The starting design was a 90-residue helical minibinder, modelled against the C-terminal domain of a Bacteroidota tyrosine–tRNA ligase.

Target: MNIEERDLLDIFEGVPQFDIAKSDLEPGIQIIDLLAQKSKVFQSNGEARRMLQSNAVSINKLKVTADKVLKLDDLIKGKYILVQKGKKNYFLLKVV

Starting binder: SEEEREFRKRGKPELFFRVMDEIDEIFSEVVKENGYDHVLTDNDIRKLEERVEEKKKKLKKSGYPSAARVVKVFREEMVKKRRAEAKDDQ

A model of the two together, with the target as the first chain:
Amino acid sequence: MNIEERDLLDIFEGVPQFDIAKSDLEPGIQIIDLLAQKSKVFQSNGEARRMLQSNAVSINKLKVTADKVLKLDDLIKGKYILVQKGKKNYFLLKVV
Amino acid sequence: SEEEREFRKRGKPELFFRVMDEIDEIFSEVVKENGYDHVLTDNDIRKLEERVEEKKKKLKKSGYPSAARVVKVFREEMVKKRRAEAKDDQ
């Protein structure tokens, strides 16, 4: 299935976006490190852990827990991760 | 106007996620009707596609054909993940 990058970027124009190094994902990355260290979706590891433990975080429309390890196979079209924090806070991670 | 332009920008992700939530609700109804260990059949997928097409038409009428195209990709991923999840339960 071919998704056009322009279509995704059009939908998420105005949503906070973070660039993630591909080299950070290749060995696998802990979800807390991704969301609090490699991006600023959360301000701290503690904040991220609490939200993940309360089942308030989704990756690509799937709820995830703090033990989730993301790999390249988790990327949308090899480039994107959609993050939902709570009910209405959306973030786009772009792998570069 | 600039206010209308800014509203359109902010509204696109919310509309997309709202449609995806509605699709999740449709999928959950199919699973509930058939039980927790239900494997999606071709008929289940066809029923899902019919209901999803109505949501996609709403996106196109609202001027978001790009959102309708992306919804299609995410629906296909949702079905694939549900079939993989059911397989792992066996």
């Amino acid at each position: 299935m071919n998704i056009e990058e322009r279509d995704l970027l059009d939908i998420f124009e105005g949503v906070p976006q973070f660039d993630i190094a591909k080299s950070d994902l290749e060995p696998g990355i802990q979800i807390i490190d991704l969301l609090a260290q490699k991006s600023k979706v959360f301000q701290s590891n503690g904040e991220a852990r609490r939200m993940l433990q309360s089942n308030a975080v989704s990756i690509n429309k799937l709820k995830v827990t703090a033990d989730k390890v993301l790999k390249l196979d988790d990327l949308i079209k090899g480039k994107y991760i959609l993050v939902q924090k709570g009910k209405k806070n959306y973030f786009l991670l772009k792998v570069v | 106007s600039e206010e209308e332009r800014e509203f359109r920008k902010r509204g696109k992700p919310e509309l997309f996620f709202r449609v995806m939530d509605e699709i999740d609700e449709i999928f959950s109804e199919v699973v509930k009707e058939n039980g927790y260990d239900h494997v999606l059949t071709d008929n289940d997928i066809r029923k899902l596609e019919e209901r999803v097409e109505e949501k996609k038409k709403k996106l196109k009428k609202s001027g978001y054909p790009s959102a309708a195209r992306v919804v299609k990709v995410f629906r296909e991923e949702m079905v694939k993940k549900r079939r993989a999840e059911a397989k792992d339960d066996q």

Binder helices 1 and 3 formed the interface. Binder F16, F17, V70 and F74 lay across a hydrophobic patch comprising target L8, I11, F12, I76, L82 and Y90. Around it, binder K12 and R69 formed salt bridges with target D10 and D7, respectively, while binder D21 and D24 paired with target K61. All structures and binding effects here were computed, not measured in a laboratory.

## Variant 1

With P13V/F74Y/E77Y, predicted affinity rose. In helix 1, proline had only grazed the target, whereas V13 settled against target I11, F12, V15 and Y90. In helix 3, residue 74 moved from target I76 and L82 to K61. Binder Y77, replacing an unengaged glutamate, lay along target N60, D74, L75 and I76, hydrogen-bonding to N60 and the D74 backbone. The added nonpolar contact plausibly helped, and this became the working design.

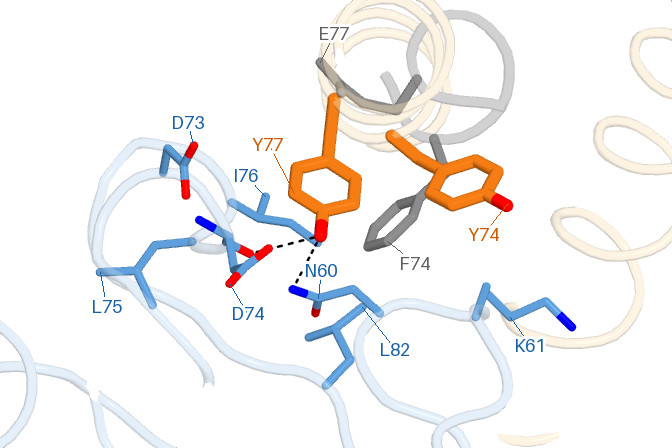
E77Y and F74Y near target N60, K61, D74 and I76, with old side chains gray, new ones orange and target residues blue. Here and below, any dashes link polar atoms that lie close in one sampled model; the text counts only contacts that most of the models share.

## Variant 2

E14M/K72A was predicted to associate about as readily as the working design. Methionine in helix 1 kept residue 14's contact with target Y90 and added K88, while alanine in helix 3 gave up a faint touch on target E4. Neither was kept.

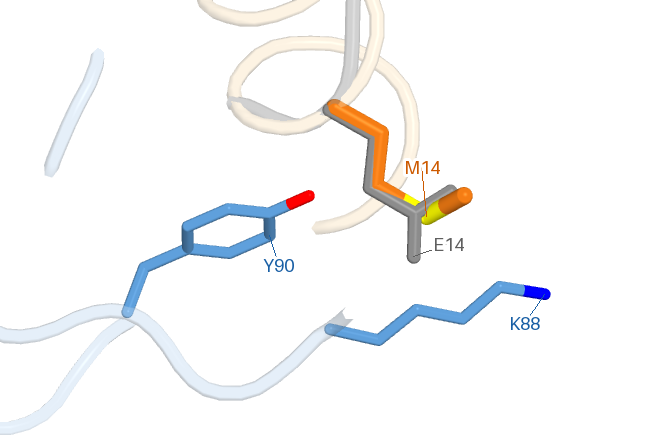
E14M beside target K88 and Y90.

## Variant 3

The takeaway for K12R/S66K was a large improvement in predicted binding. In helix 1, residue 12 left target I11 and switched its salt bridge from D10 to E13, retaining a hydrogen bond to the D10 backbone. In helix 3, lysine kept serine's contact with target D7 and took over the D10 bridge. Extra positive charge probably suited this acidic edge. Both replacements were carried forward.

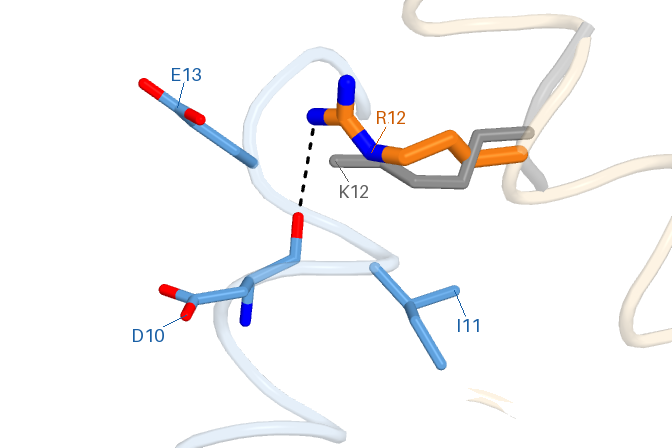
K12R with target D10, I11 and E13.

## Variant 4

R69M/Y77N, both in helix 3, was expected to bind far more weakly than the working design. Methionine touched target D7 but could not form arginine's salt bridge. Asparagine abandoned the tyrosine's site around target I76 for M1 and N2, suggesting that an anchor had been lost.

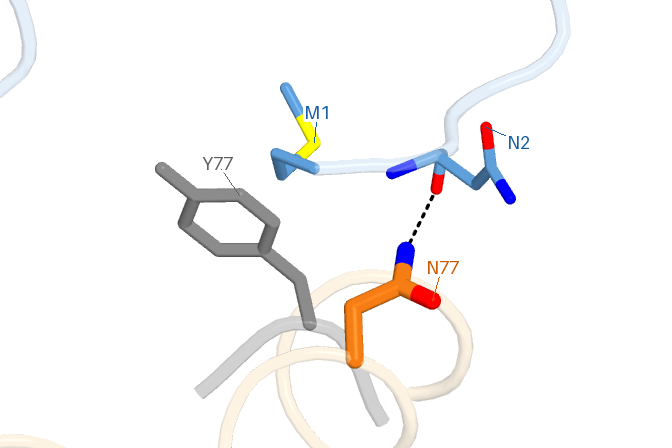
Y77N near target M1 and N2, with the old binder laid onto the new pose.

## Variant 5

With E14Y/F17K/K66N, modelled affinity fell sharply. The pose shifted, and helix 1 residues 14 and 17 both disengaged, the former from target K88 and Y90, the latter from F12, K61, Q84 and Y90. Binder N66 lacked the bridge to target D10. Lysine was probably a poor substitute for a ring on this largely nonpolar surface.

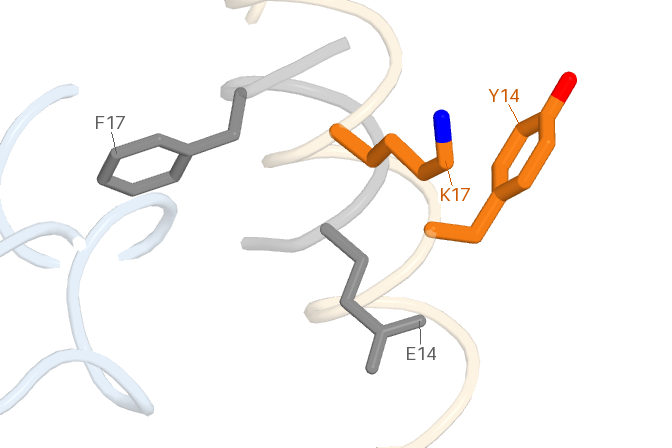
F17K and E14Y, with the old binder laid onto the new pose and no target residue close enough to draw.

## Variant 6

F17W/K66G/V73D associated far less readily in the prediction. Tryptophan kept phenylalanine's partners, added target L82 and hydrogen-bonded to Q84. In helix 3, however, glycine lost the bridge to target D10, and aspartate barely reached target E4, where valine had rested against E4 and K77. A less positive helix facing acidic residues may have outweighed the extra contact.

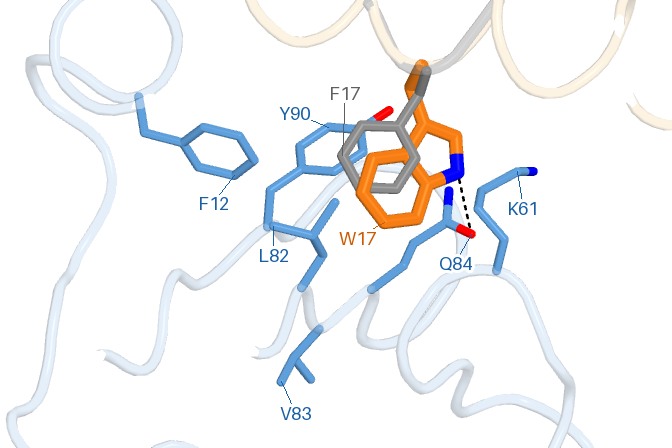
F17W among target F12, K61, L82, Q84 and Y90.

## Variant 7

For M20D/V70M/Y77K, predicted binding deteriorated greatly. No reliable pose emerged, so the new contacts were unknown. Binder M20 in helix 1 had covered target K61 and L82, V70 had met target D7, L8 and I11, and Y77 had lain against target I76. Placing charges at hydrophobic contacts was a possible cause.

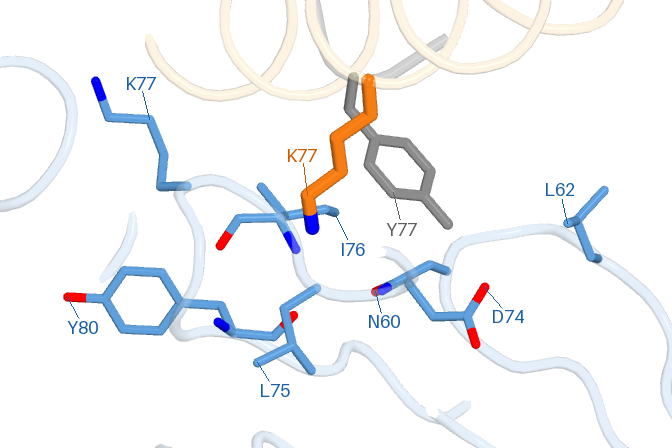
Y77K near target N60, D74, L75 and I76, with the variant laid onto the earlier design's pose.

## Variant 8

V13A/Y77K was expected to bind much more weakly. Again the model could not place the binder confidently. Alanine shortened the side chain that had met target F12, V15 and Y90, and lysine removed the ring beside target I76, so both helices presumably lost grip.

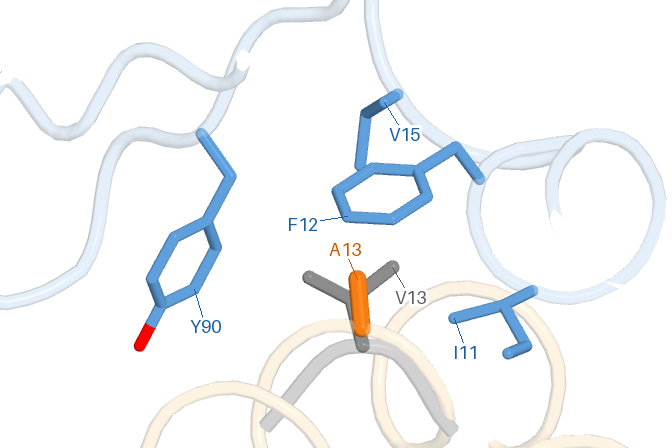
V13A with target I11, F12, V15 and Y90.

## Variant 9

With R69Y/K81Y, computed affinity dropped steeply. These helix 3 residues had formed salt bridges with target D7 and D74, respectively, which neutral tyrosines could not reproduce. Without a dependable pose, lost charge could not be distinguished from added bulk.

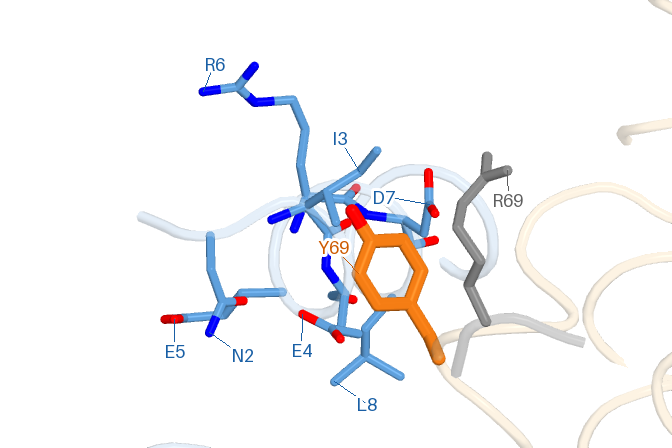
R69Y near target I3, E4 and D7, with the variant laid onto the earlier design's pose.

## Variant 10

E25K/V70A was predicted to associate more readily than the working design, and replaced it. Residue 25 in helix 1 had no lasting target contact in either form. Alanine in helix 3 kept target L8 but released D7 and I11. These contacts did not explain the gain; a more comfortable fit or a more positive overall charge might have contributed.

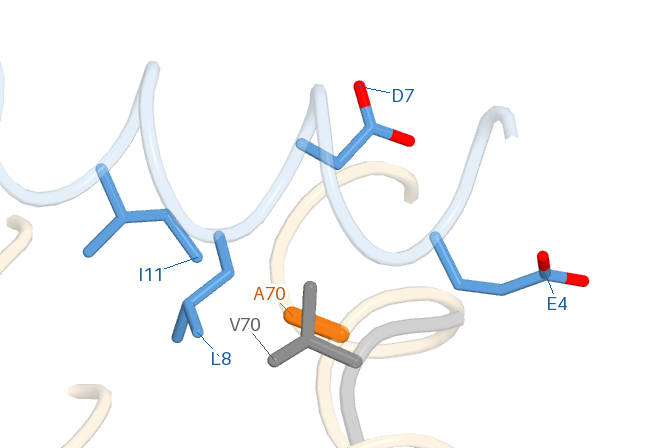
V70A facing target E4, D7, L8 and I11.

## Variant 11

The takeaway for E6D/K9R/F16L, all in helix 1, was weaker predicted binding. Aspartate lost a marginal contact with target G14, and arginine only brushed E13 and G14, where lysine had rested on G14. Leucine kept target I11 but exchanged L8 for F12, perhaps filling the hydrophobic patch less well than phenylalanine.

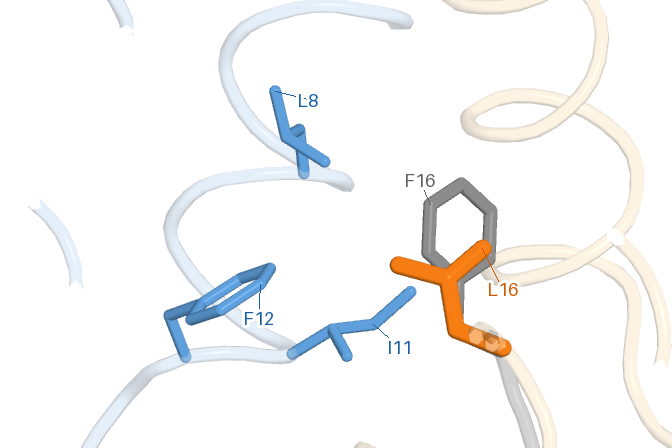
F16L with target L8, I11 and F12.

## Variant 12

F17I/K66D/Y74F was expected to bind far more weakly. Isoleucine lost target F12, while binder F74 kept target K61 and added I76. Aspartate at 66 put a negative charge beside target D10, turning a salt bridge into a likely repulsion. Binder D24 also lost its bridge to target K61.

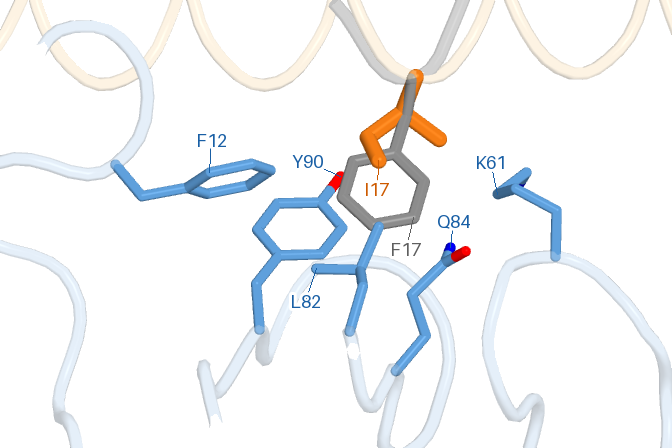
F17I among target F12, K61, L82, Q84 and Y90.

## Variant 13

With F16W/R69E, predicted affinity fell a long way. Tryptophan extended residue 16's reach from target L8 and I11 to F12 and L82, though binder M20 lost L82. Glutamate gave up arginine's contact with target I3 and its bridge to D7. Crowding, or an acid facing target E4 and D7, could have been responsible.

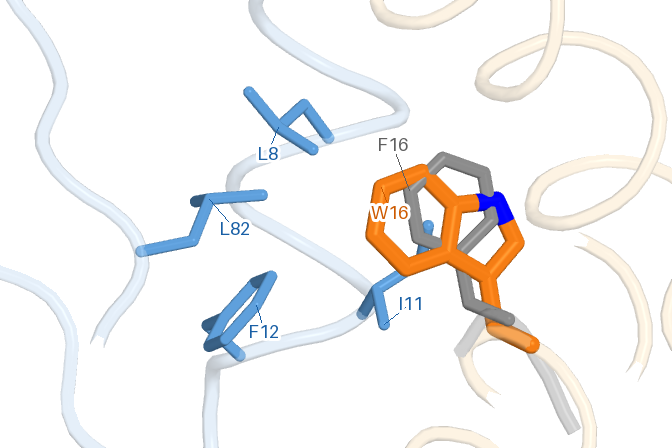
F16W against target L8, I11, F12 and L82.

## Variant 14

E6D/M20F associated much less readily in the model. Aspartate again lost the slight touch on target G14, and phenylalanine met the same target K61 and L82 as methionine had. The rigid ring may have disturbed its neighbours, since binder D24 lost its bridge to target K61 and binder V13 slipped off target V15.

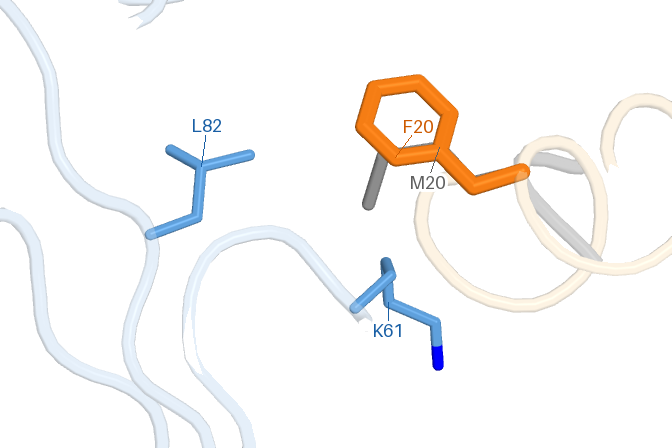
M20F beside target K61 and L82.

## Variant 15

For R69Y/A70K/E76W, all in helix 3, predicted binding deteriorated severely. Tyrosine kept target I3 but lost the D7 bridge, lysine left target L8, and tryptophan lost glutamate's faint contact with target K77. The pose shifted, possibly because a long, charged side chain did not fit where alanine had sat.

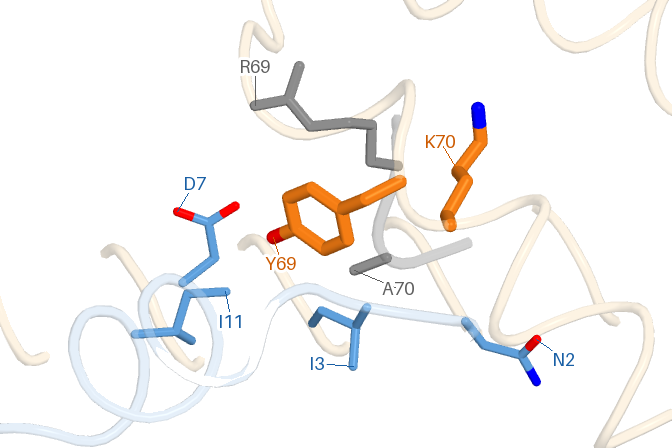
R69Y and A70K near target N2, I3, D7 and I11, with the old binder laid onto the new pose.

## Variant 16

R69Q/K72N was expected to bind on par with the working design. In helix 3, glutamine left target I3 and touched D7 without a salt bridge, while asparagine added a hydrogen bond to residue 72's contact with target E4. The D7 bridge therefore seemed dispensable here, and its loss alone was unlikely to explain the earlier drops. The working design stayed unchanged.

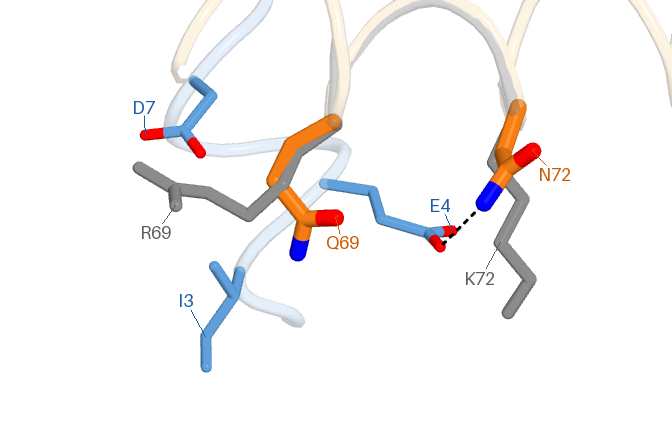
R69Q and K72N with target I3, E4 and D7.

## Variant 17

With R12M/E76Q/Y77T, modelled affinity fell drastically. No trustworthy pose was found. Methionine could not maintain the bridge to target E13, and glutamine replaced a glutamate that had scarcely reached target K77. Threonine was probably too short to span target N60, L75 and I76 as tyrosine had.

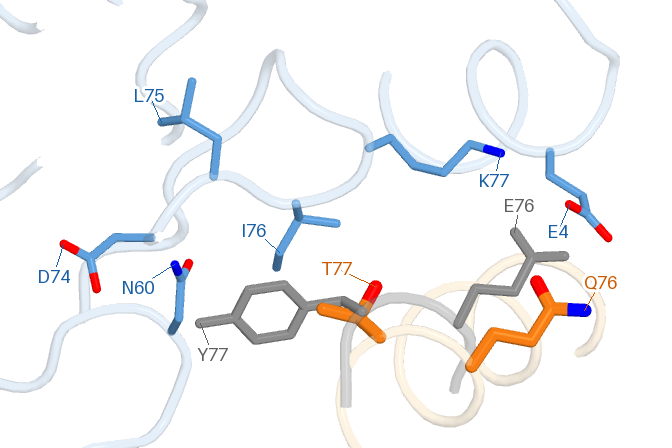
Y77T and E76Q near target E4, N60, D74, I76 and K77.

## Variant 18

E14I/D24W, both in helix 1, was predicted to associate far less readily. Isoleucine touched target Y90, as glutamate had. Tryptophan traded the salt bridge with target K61 for contact with L62, and binder Y77 lost its hydrogen bond to the target D74 backbone. Nonpolar contact apparently made a poor substitute for these polar interactions.

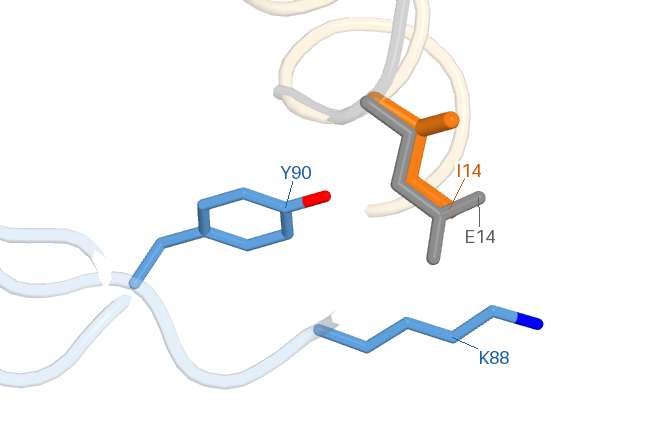
E14I beside target K88 and Y90.

## Variant 19

The takeaway for V73L/K80A/A84R, all in helix 3, was improved predicted binding. Leucine kept valine's contacts with target E4 and K77 and reached further to E5 and L8. Residue 80 stayed clear of the target. Arginine, unlike alanine, reached target D73 and hydrogen-bonded to its backbone. Together these plausibly outweighed the loss of binder Y77's hydrogen bond and K81's salt bridge to target D74. All were kept.

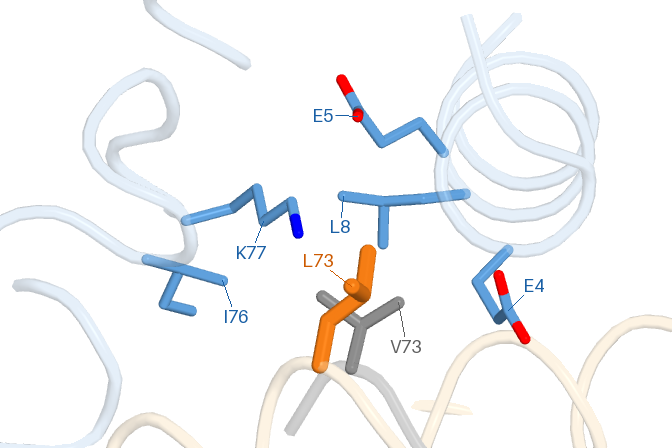
V73L among target E4, E5, L8, I76 and K77.

## The resulting design

Variant 19 was the best overall, with a confidently modelled interface and far stronger predicted binding than the start. It carried K12R/P13V/E25K/S66K/V70A/V73L/F74Y/E77Y/K80A/A84R.

Final binder: SEEEREFRKRGRVELFFRVMDEIDKIFSEVVKENGYDHVLTDNDIRKLEERVEEKKKKLKKSGYPKAARAVKLYREYMVAKRRREAKDDQ

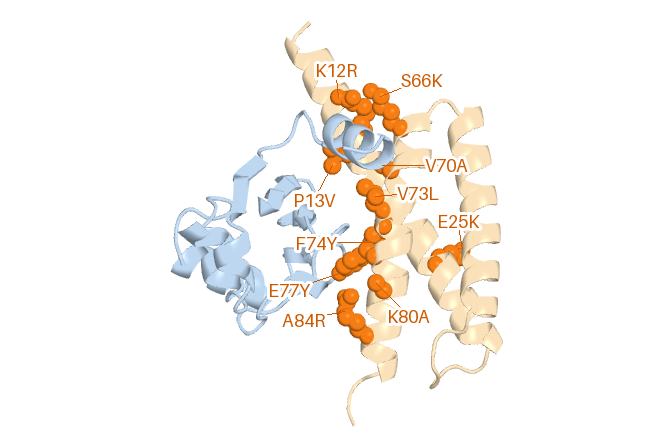
The final complex, with the target pale blue, the binder pale orange and side chains that differ from the start as orange spheres.

Because replacements always came in groups, individual preferences remained inferences. The predictions favored a hydrophobic centre of binder V13, F16, F17 and M20 over target L8, I11, F12, L82 and Y90. On helix 3, they favored a small residue at 70, leucine at 73, and tyrosine at 77 against the target's 74–76 stretch. Every variant that replaced that tyrosine fared far worse.

At the rim, the predictions favored complementary charges: binder R12 and K66 for target E13 and D10, and binder D21 and D24 for target K61. Binder R84 extended the contact to target D73, while positions 69 and 72 tolerated neutral polar side chains. The changes to avoid were acids facing the target's acidic first helix, charges in the hydrophobic centre, and larger rings at 16, 17 or 20, which brought no predicted gain in the combinations tried.